Biochemist: The target is a glycosyltransferase 2-like domain-containing protein: MISVILTHYNKGLLLNRTIDSLQPEDKNLHEIIVVDDCSTDPEWTINSQYLLEHYPKVKIIQNTDNQGPAVRLNQGALAATSDYLFFMDSDDILAPNRLNMFLDEMQKHQADLCYAEKVKIHDSDEIQKHTIGIWESSTTPLNYVLKNNIMQMCVMCTRELFLKSKGCNENIFIQDESLALSLAKHSEKIIASNLHSVFVLLDANETKSVRGENRLSRHLEQQHHDMFFTIDDFIHDYPNINEQDKKLLTKKALSTYWKSIRHRPEKKFSDLLIYLAAHISPIGTWNKHHQKLTTYFNQLDHVRKINKRA

The starting design is a 67-residue minibinder: KYTKKQKKLIEVAKKAVAEYSKTGKSGESTAEAVYKNDDGKYIVILKFKGKTYRAVIIENDKYLSNE

Backbone model:
């Protein structure tokens, strides 16, 4: 049995499209938990009532404050009752029969973690053209996730794995990076596939007001901030991770710093040298410059920070 | 040893492994097994550069229609 967890904030009827794509009458799908992050759309009350009335497996957790998808993913996952959890974004489309395929592949390989691929398309007719995937397993899931840069929101795990892990880092807003690291750290066996399974439908007729026209640059800064602190917290929490994985983590954090600062007026030539040094000696470069980087990200004033006092 | 349909499935899987491994050379892999599982998906097991790959093909009449 599968519990699907959807974090929700102002998605309108895109949420309904996502729910329909899950094939909610499928016998292996036990529940769809929608965790609303205090949506402000005037139609949300009407749509949530419609979903509860017409979709027997839909459950809604209504929150009265906005805390971001990382907190809300954890909230939904802890409320889940099935042995398998599936996570995807609440405005994307799942191709037919993917939940059963992920479940079958996990059971066949005795895996506790499964990732498949997310892709952008311009026409929903393209979904049925994605019919082949290469499946691969690893008994070193953290290394596998780091080497392959896996964090896409197309992920199934056992409920037991989620409970062993910390779930998402709740000190950050964005969920996907910390979820992948937390699950992979505690996973005994990952399976992954390039099978395109979750689809971002880029509709030319969608209005920019639904998506927010200027949020992309602020979203990128939020991503860089959250990536850095996810890695920093992870290294602090797990000081005994092996050297190869620590090299990958520290290189990623140093690269994230460069991506954030390279377009800002406070950029210095020494920041490029840090980026270059990260390719040769990432752990040493991290140790030398960690405080500088932490200070930089803490001073960003237009990013969301999730805490009750800080 | 393989039927015409199985040979076509192997060809599709070899291309997928080449793309997945970023080599672009599908002819370098060898098929070790081809079968249909209980839920109607086709499985091709391929060996390529000492590594075994599991290709899962969802039945699609485009890939199978020329049989």
């Amino acid at each position: 049995m599968i519990s699907v967890i959807l974090t929700h904030y102002n998605k309108g009827l895109l949420l309904n499209r996502t729910i329909d794509s899950l094939q909610p009458e499928d016998k292996n799908l036990h529940e769809i938990i929608v965790v609303d992050d205090c949506s402000t759309d005037p139609e949300w009350t009407i749509n949530s009532q419609y979903l509860l009335e017409h979709y027997p497996k839909v459950k809604i957790i209504q929150n009265t404050d906005n805390q971001g998808p990382a907190v809300r993913l954890n909230q939904g996952a802890l409320a889940a009752t099935s042995d398998y959890l599936f996570f995807m974004d609440s405005d994307d489309i799942l191709a037919p029969n993917r939940l059963n395929m992920f479940l079958d592949e996990m059971q066949k390989h005795q895996a506790d973690l499964c990732y498949a691929e997310k892709v952008k398309i311009h026409d929903s007719d393209e979904i049925q053209k994605h019919t082949i995937g290469i499946w691969e397993s690893s008994t070193t899931p953290l290394n596998y996730v780091l080497k392959n840069n896996i964090m896409q929101m197309c992920v199934m795990c056992t409920r037991e794995l989620f409970l062993k892990s910390k779930g998402c880092n709740e000190n950050i807003f964005i969920q996907d990076e910390s979820l992948a690291l937390s699950l992979a750290k505690h996973s005994e066996k990952i399976i992954a596939s390039n099978l395109h399974s979750v689809f971002v439908l880029l509709d030319a007729n969608e209005t920019k007001s639904v998506r927010g026209e200027n949020r992309l640059s602020r979203h990128l800064e939020q991503q860089h901030h959250d990536m850095f602190f996810t890695i920093d917290d992870f290294i602090h929490d797990y000081p005994n991770i092996n050297e190869q994985d620590k090299k990958l983590l520290t290189k990623k954090a140093l690269s994230t710093y460069w991506k954030s600062i390279r377009h800002r007026p406070e950029k210095k030539f020494s920041d490029l040298l840090i980026y270059l040094a990260a390719h040769i000696s990432p752990i040493g470069t991290w140790n030398k410059h960690h405080q500088k980087l932490t200070t930089y990200f803490n001073q960003l004033d237009h990013v969301r920070k999730i805490n009750k006092r800080a | 040893k393989y039927t015409k349909k199985q040979k076509k499935l192997i060809e599709v899987a070899k291309k997928a492994v080449a793309e997945y491994s970023k080599t672009g050379k599908s002819g370098e892999s060898t098929a070790e097994a081809v079968y249909k599982n209980d839920d109607g998906k086709y499985i091709v097991i391929l060996k390529f550069k000492g590594k075994t790959y599991r290709a899962v093909i969802i039945e699609n009449d485009k890939y199978l229609s020329n049989e």

How does it sit?

Structural biologist: Every structure and binding outcome here is computed, not measured. The binder's third strand and following loop pair with the target's backbone at Thr131, Gly133 and Trp135. Its first helix covers target Ile132 and Ile134, and salt bridges flank this hydrophobic patch. Each round mutates the parent sequence, meaning the best design so far.

Biochemist: In what direction, if any, does p.Lys51Tyr move binding?

Structural biologist: Sharply downward, by prediction. Binder Lys51, on the third strand, forms a salt bridge with target Glu136. The variant has no reliable placement, so the lost positive charge is only a plausible cause.

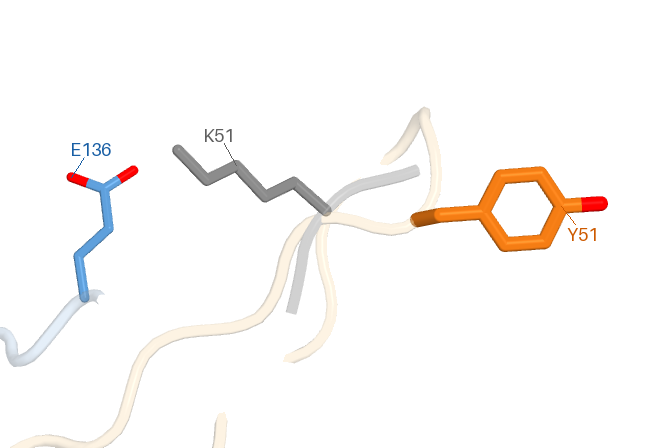
Mutation p.Lys51Tyr near target Glu136, overlaid on the parent's pose, with the old side chain gray, the new orange and target residues blue. Dashes in these pictures mark polar contacts in a single prediction; only those that persist from model to model count as bonds in the text.

Biochemist: Is p.Val17Ile/p.Val56Arg/p.Tyr63Gln preferred over the parent sequence?

Structural biologist: No, the parent is predicted to bind far better, and the variant's pose is uncertain. Binder Val17 and Tyr63 only graze the target, whereas Val56 rests against target Met101 and Trp135. Arginine may suit that nonpolar spot poorly, though its effect isn't isolated.

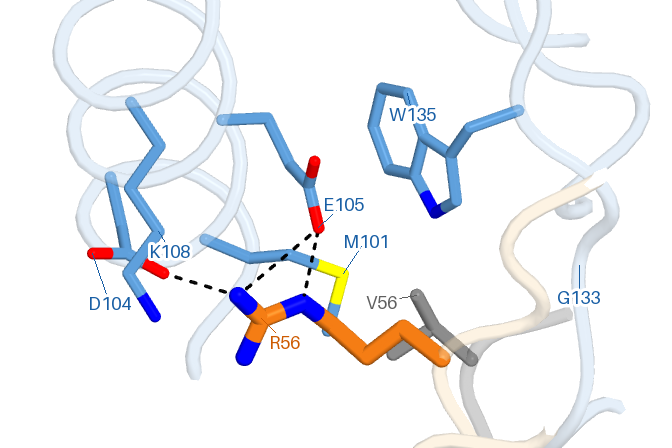
Mutation p.Val56Arg among target Met101, Glu105 and Trp135.

Biochemist: What do you expect p.Ile57Glu to do to binding?

Structural biologist: Probably weaken it greatly. Binder Ile57, on the pairing strand, lies against target Ile132. No dependable complex emerges, perhaps because a carboxylate is costly to bury against a hydrocarbon side chain.

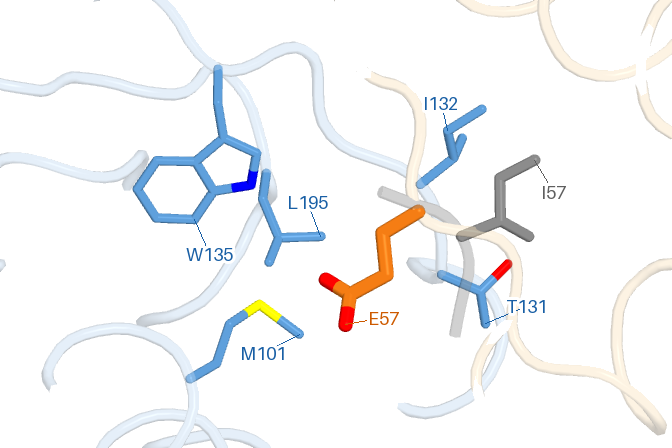
Mutation p.Ile57Glu overlaid on the parent's pose, near target Thr131 and Ile132.

Biochemist: Which way does p.Glu19Ala/p.Ile57Gln/p.Lys62Leu move it?

Structural biologist: Far downward in the prediction, with no settled pose. Binder Glu19 has no lasting contact, and Lys62 sits near the like-charged target Lys129. I suspect position 57, where even a neutral polar residue may be a poor partner for target Ile132, but three things change together.

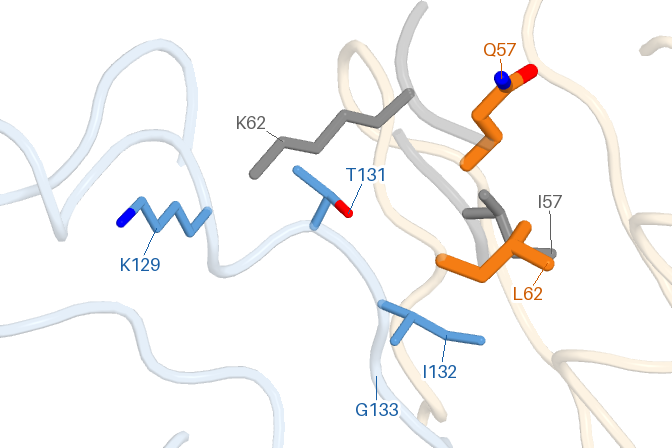
Mutations p.Ile57Gln/p.Lys62Leu overlaid on the parent's pose, near target Lys129 and Ile132.

Biochemist: Would p.Tyr20His be preferred for engaging the target?

Structural biologist: No, the parent's modelled binding is better. Binder Tyr20, in the first helix, touches target Ile134 and Asn194 and hydrogen-bonds to Glu136. The smaller histidine may not span these partners, although its placement is unresolved.

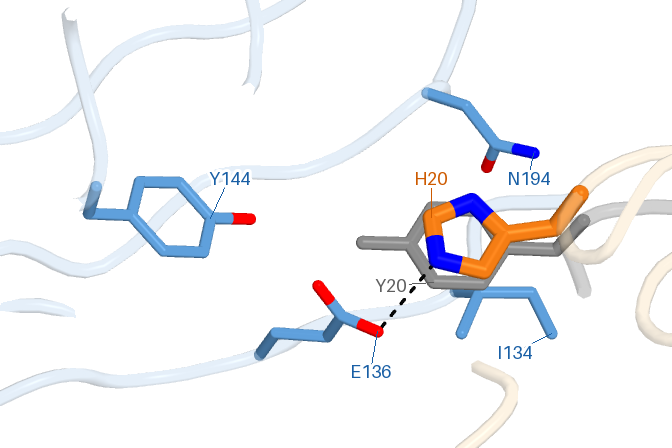
Mutation p.Tyr20His with target Ile134, Glu136 and Asn194.

Biochemist: What should p.Tyr20Arg do there?

Structural biologist: Probably weaken binding severely in this parent sequence. Arginine could in principle trade the ring's contacts for a salt bridge with target Glu136, but the variant has no trustworthy pose, so contacts don't explain the result.

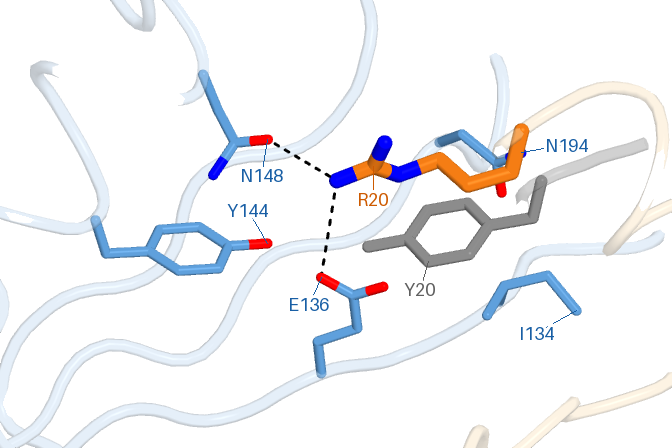
Mutation p.Tyr20Arg with target Ile134, Glu136 and Asn148.

Biochemist: Where does p.Ile58Thr take binding?

Structural biologist: Downward, as computed. Binder Ile58, in the loop after the third strand, nestles against target Met101 and Thr131 and bonds to the latter's backbone. The new pose is uncertain, but the smaller, polar threonine presumably offers less hydrophobic cover.

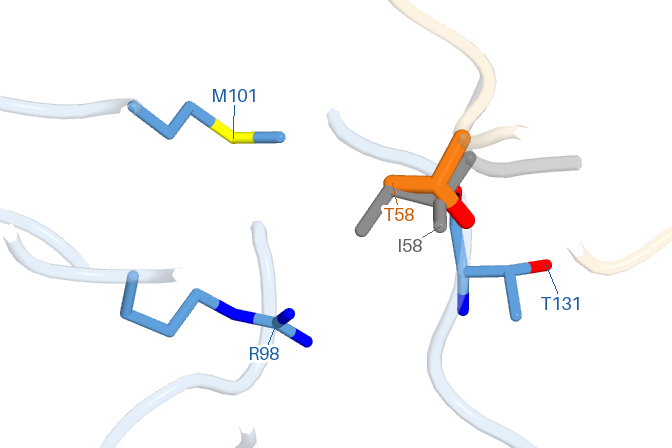
Mutation p.Ile58Thr with target Arg98, Met101 and Thr131.

Biochemist: Is p.Lys41Asn preferred over the parent?

Structural biologist: Yes, it is predicted to bind better and becomes the parent sequence. Binder Lys41, on the second strand, leans on target Met101 and forms a salt bridge with Asp104. Asparagine gives up the bridge and merely brushes that methionine, so the contacts don't account for the gain.

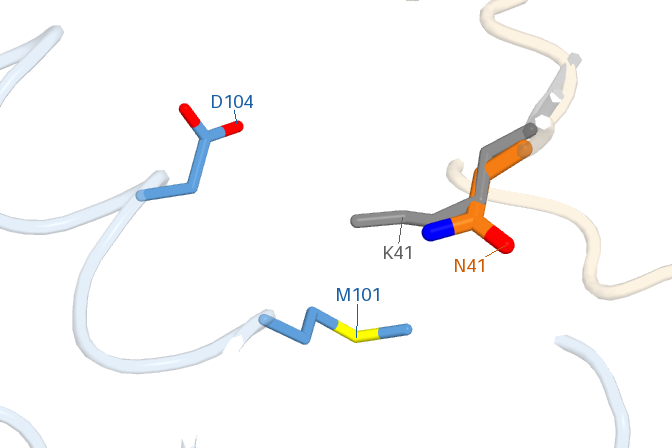
Mutation p.Lys41Asn with target Met101 and Asp104.

Biochemist: What do you expect from p.Ala13Phe/p.Ala16Met/p.Asp39Lys?

Structural biologist: Probably much weaker binding, with no reliable pose. On the binder's first helix, Ala13 skims target Ile132, and Ala16 fits against target Ile132 and Ile134. Bulkier residues may hold the helix away, outweighing any relief of repulsion between binder Asp39 and target Asp104.

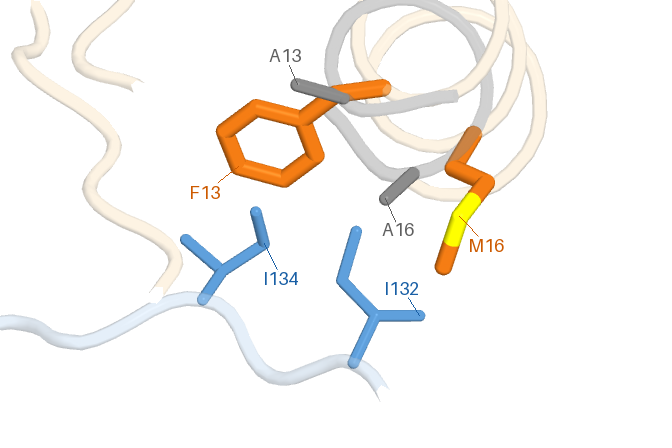
Mutations p.Ala13Phe/p.Ala16Met overlaid on the parent's pose, near target Ile132 and Ile134.

Biochemist: In what direction does p.Asp39Tyr move binding?

Structural biologist: Neither way; predicted binding stays about level, and the parent sequence stands. In this binder loop, tyrosine replaces a like-charge encounter with target Asp104 by packing against it. That looks helpful, so the flat result suggests the repulsion costs little.

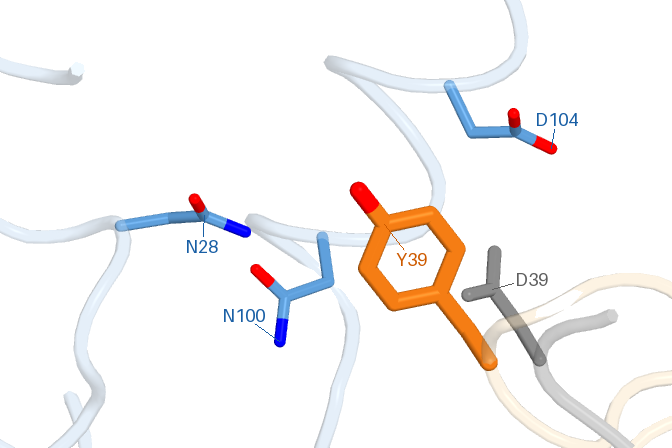
Mutation p.Asp39Tyr with target Asn28, Asn100 and Asp104.

Biochemist: Would p.Tyr20Trp/p.Arg54Thr/p.Tyr63Ser be preferred?

Structural biologist: No, the parent is expected to bind better. Binder Trp20 adds contact with target Ser193 but loses the hydrogen bond to Glu136. On the binder's third strand, Thr54 keeps the backbone bond to target Trp135, yet loses arginine's salt bridge with Glu105 and its packing against His109 and Trp135. Binder position 63 stays clear of the target. The losses at 20 or 54 could each be responsible.

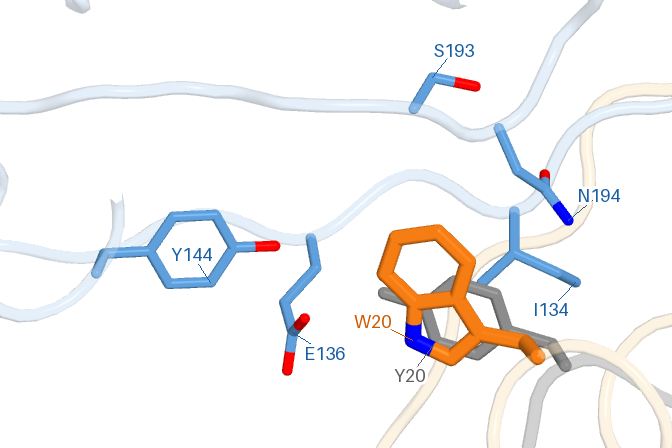
Mutation p.Tyr20Trp with target Ile134, Glu136, Ser193 and Asn194.

Biochemist: What would p.Asn41Ser/p.Ile58Phe/p.Glu59Pro do?

Structural biologist: Probably weaken binding a great deal. Binder Phe58 keeps isoleucine's contacts with target Met101, Thr131 and Leu195 and adds Arg98. However, neither Ser41 nor Pro59 of the binder steadily touches the target, and its Arg54 stops packing against target Trp135. The larger ring or the rigid proline may distort the loop; these mutations aren't tested separately.

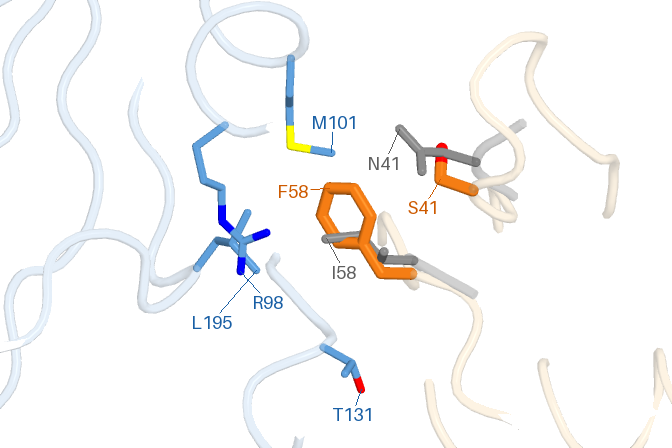
Mutations p.Asn41Ser/p.Ile58Phe with target Arg98, Met101, Thr131 and Leu195.

Biochemist: Which way does p.Ala13Gly/p.Tyr20Arg/p.Leu64Phe move binding?

Structural biologist: Upward, by prediction, and all three enter the parent sequence. Binder Arg20 still lies on target Ile134, replaces tyrosine's hydrogen bond to Glu136 with a salt bridge, and hydrogen-bonds to Asn148. Binder Gly13 loses alanine's light touch on target Ile132, while binder Val12 now settles there. Binder Val56 leaves target Met101, and position 64 has no stable contact before or after.

Since p.Tyr20Arg alone fares badly in the starting design, context seems to matter. Glycine might let the helix sit differently, but binder Asn41 or Phe64 could also contribute.

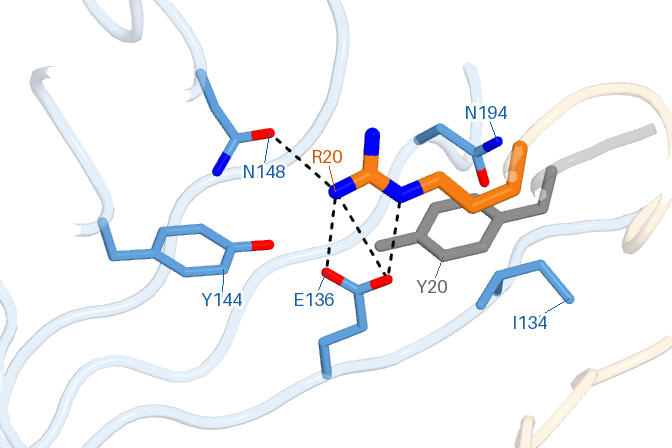
Mutation p.Tyr20Arg with target Ile134, Glu136, Tyr144 and Asn148.

Biochemist: Is p.Arg20Asn preferred over this parent?

Structural biologist: No, the parent's computed binding is far better. Asparagine is neutral and probably too short to reproduce arginine's links to target Glu136 and Asn148, though the variant can't be placed with confidence.

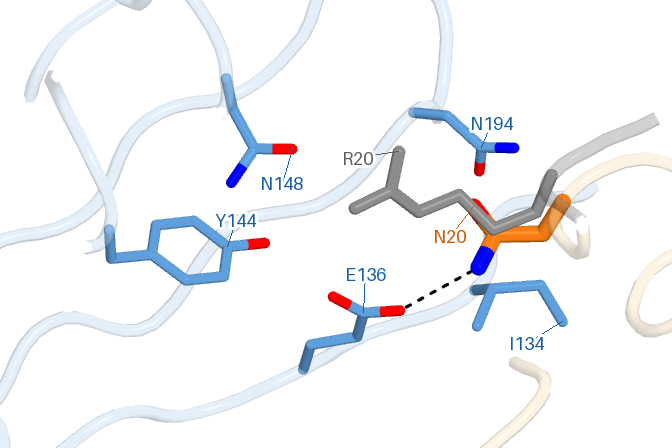
Mutation p.Arg20Asn with target Ile134, Glu136 and Asn148.

Biochemist: What do you expect of p.Ala16Leu/p.Lys51Met/p.Lys62Glu?

Structural biologist: Probably a large loss of binding, and the pose is unresolved. Binder Lys51 and Lys62 now only graze target Glu136 and Gln128, respectively, while binder Ala16 sits against target Ile134. Crowding by leucine would fit the earlier methionine variant, but neither round isolates position 16.

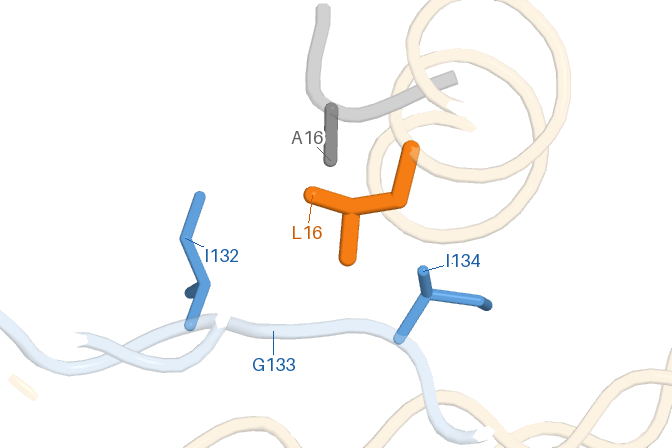
Mutation p.Ala16Leu with target Ile132, Gly133 and Ile134.

Biochemist: In what direction does p.Arg20Thr move it?

Structural biologist: Steeply downward, as modelled. Binder Thr20 still touches target Ile134 and gains a hydrogen bond to Asn194, but loses the links to Glu136 and Asn148. Elsewhere, binder Val56 regains target Met101, and binder Arg54 nears the like-charged target Lys108. Arginine's reach and charge appear to matter in this parent.

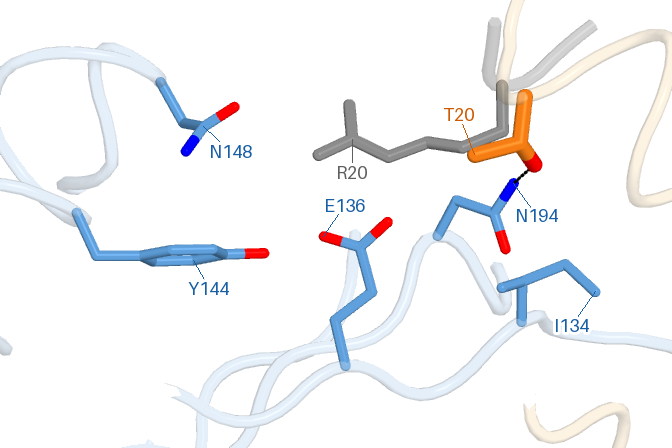
Mutation p.Arg20Thr with target Ile134, Glu136, Asn148 and Asn194.

Biochemist: Would p.Arg54Ile/p.Ile58Ala/p.Lys62Gln be preferred?

Structural biologist: No, the parent is predicted to bind far better, and no convincing pose emerges. Isoleucine cannot supply binder Arg54's salt bridge to target Glu105 or its hydrogen bond to His109. Alanine at 58 would cover less of target Met101, Thr131 and Leu195. Both seem likelier causes than changing the binder's peripheral Lys62.

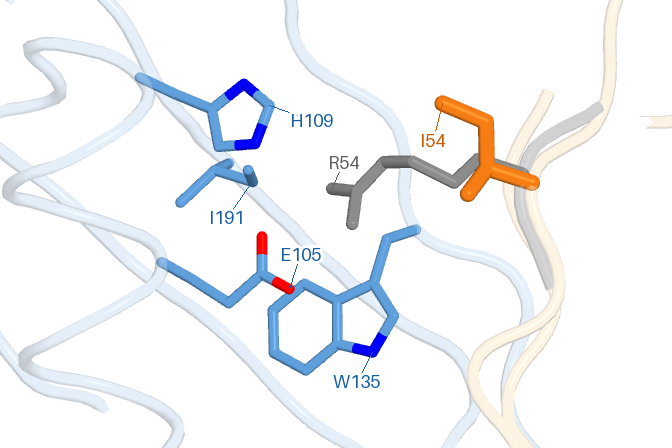
Mutation p.Arg54Ile overlaid on the parent's pose, near target Glu105, His109 and Trp135.

Biochemist: Which design ranks highest overall?

Structural biologist: The one carrying p.Ala13Gly/p.Tyr20Arg/p.Lys41Asn/p.Leu64Phe: KYTKKQKKLIEVGKKAVAERSKTGKSGESTAEAVYKNDDGNYIVILKFKGKTYRAVIIENDKYFSNE

Its predicted binding is far better than the starting design's, and its interface is modelled with confidence.

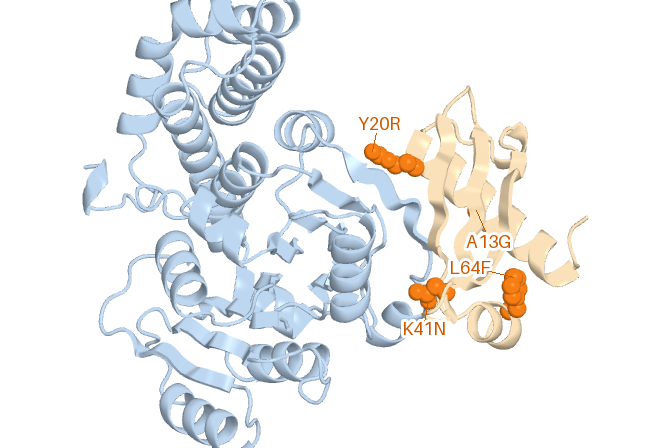
The whole final complex, with the target pale blue, the binder pale orange and side chains that differ from the start as orange spheres.

Biochemist: What does this target want from a binder?

Structural biologist: The predictions favor backbone pairing along target Thr131 to Trp135, supported by hydrophobic side chains. Binder Tyr53, Val56 and Ile57 cover target Ile134, Trp135 and Ile132, respectively, and binder Ile58 reaches target Met101 and Leu195. Beside them, the binder's helix presents Val12 and Ala16 to the two target isoleucines.

At the edges they favor long, positive side chains: binder Arg54 for target Glu105 and, given the accompanying mutations, binder Arg20 for target Glu136. Not every salt bridge helps, since asparagine outranks lysine at binder position 41.

They disfavor polar residues at binder positions 57 and 58, short ones at 20, and tyrosine at 51. Bulk at 13 and 16 and charge at 56 also look unfavorable, although that evidence, like the case for Arg54, comes only from combined mutations.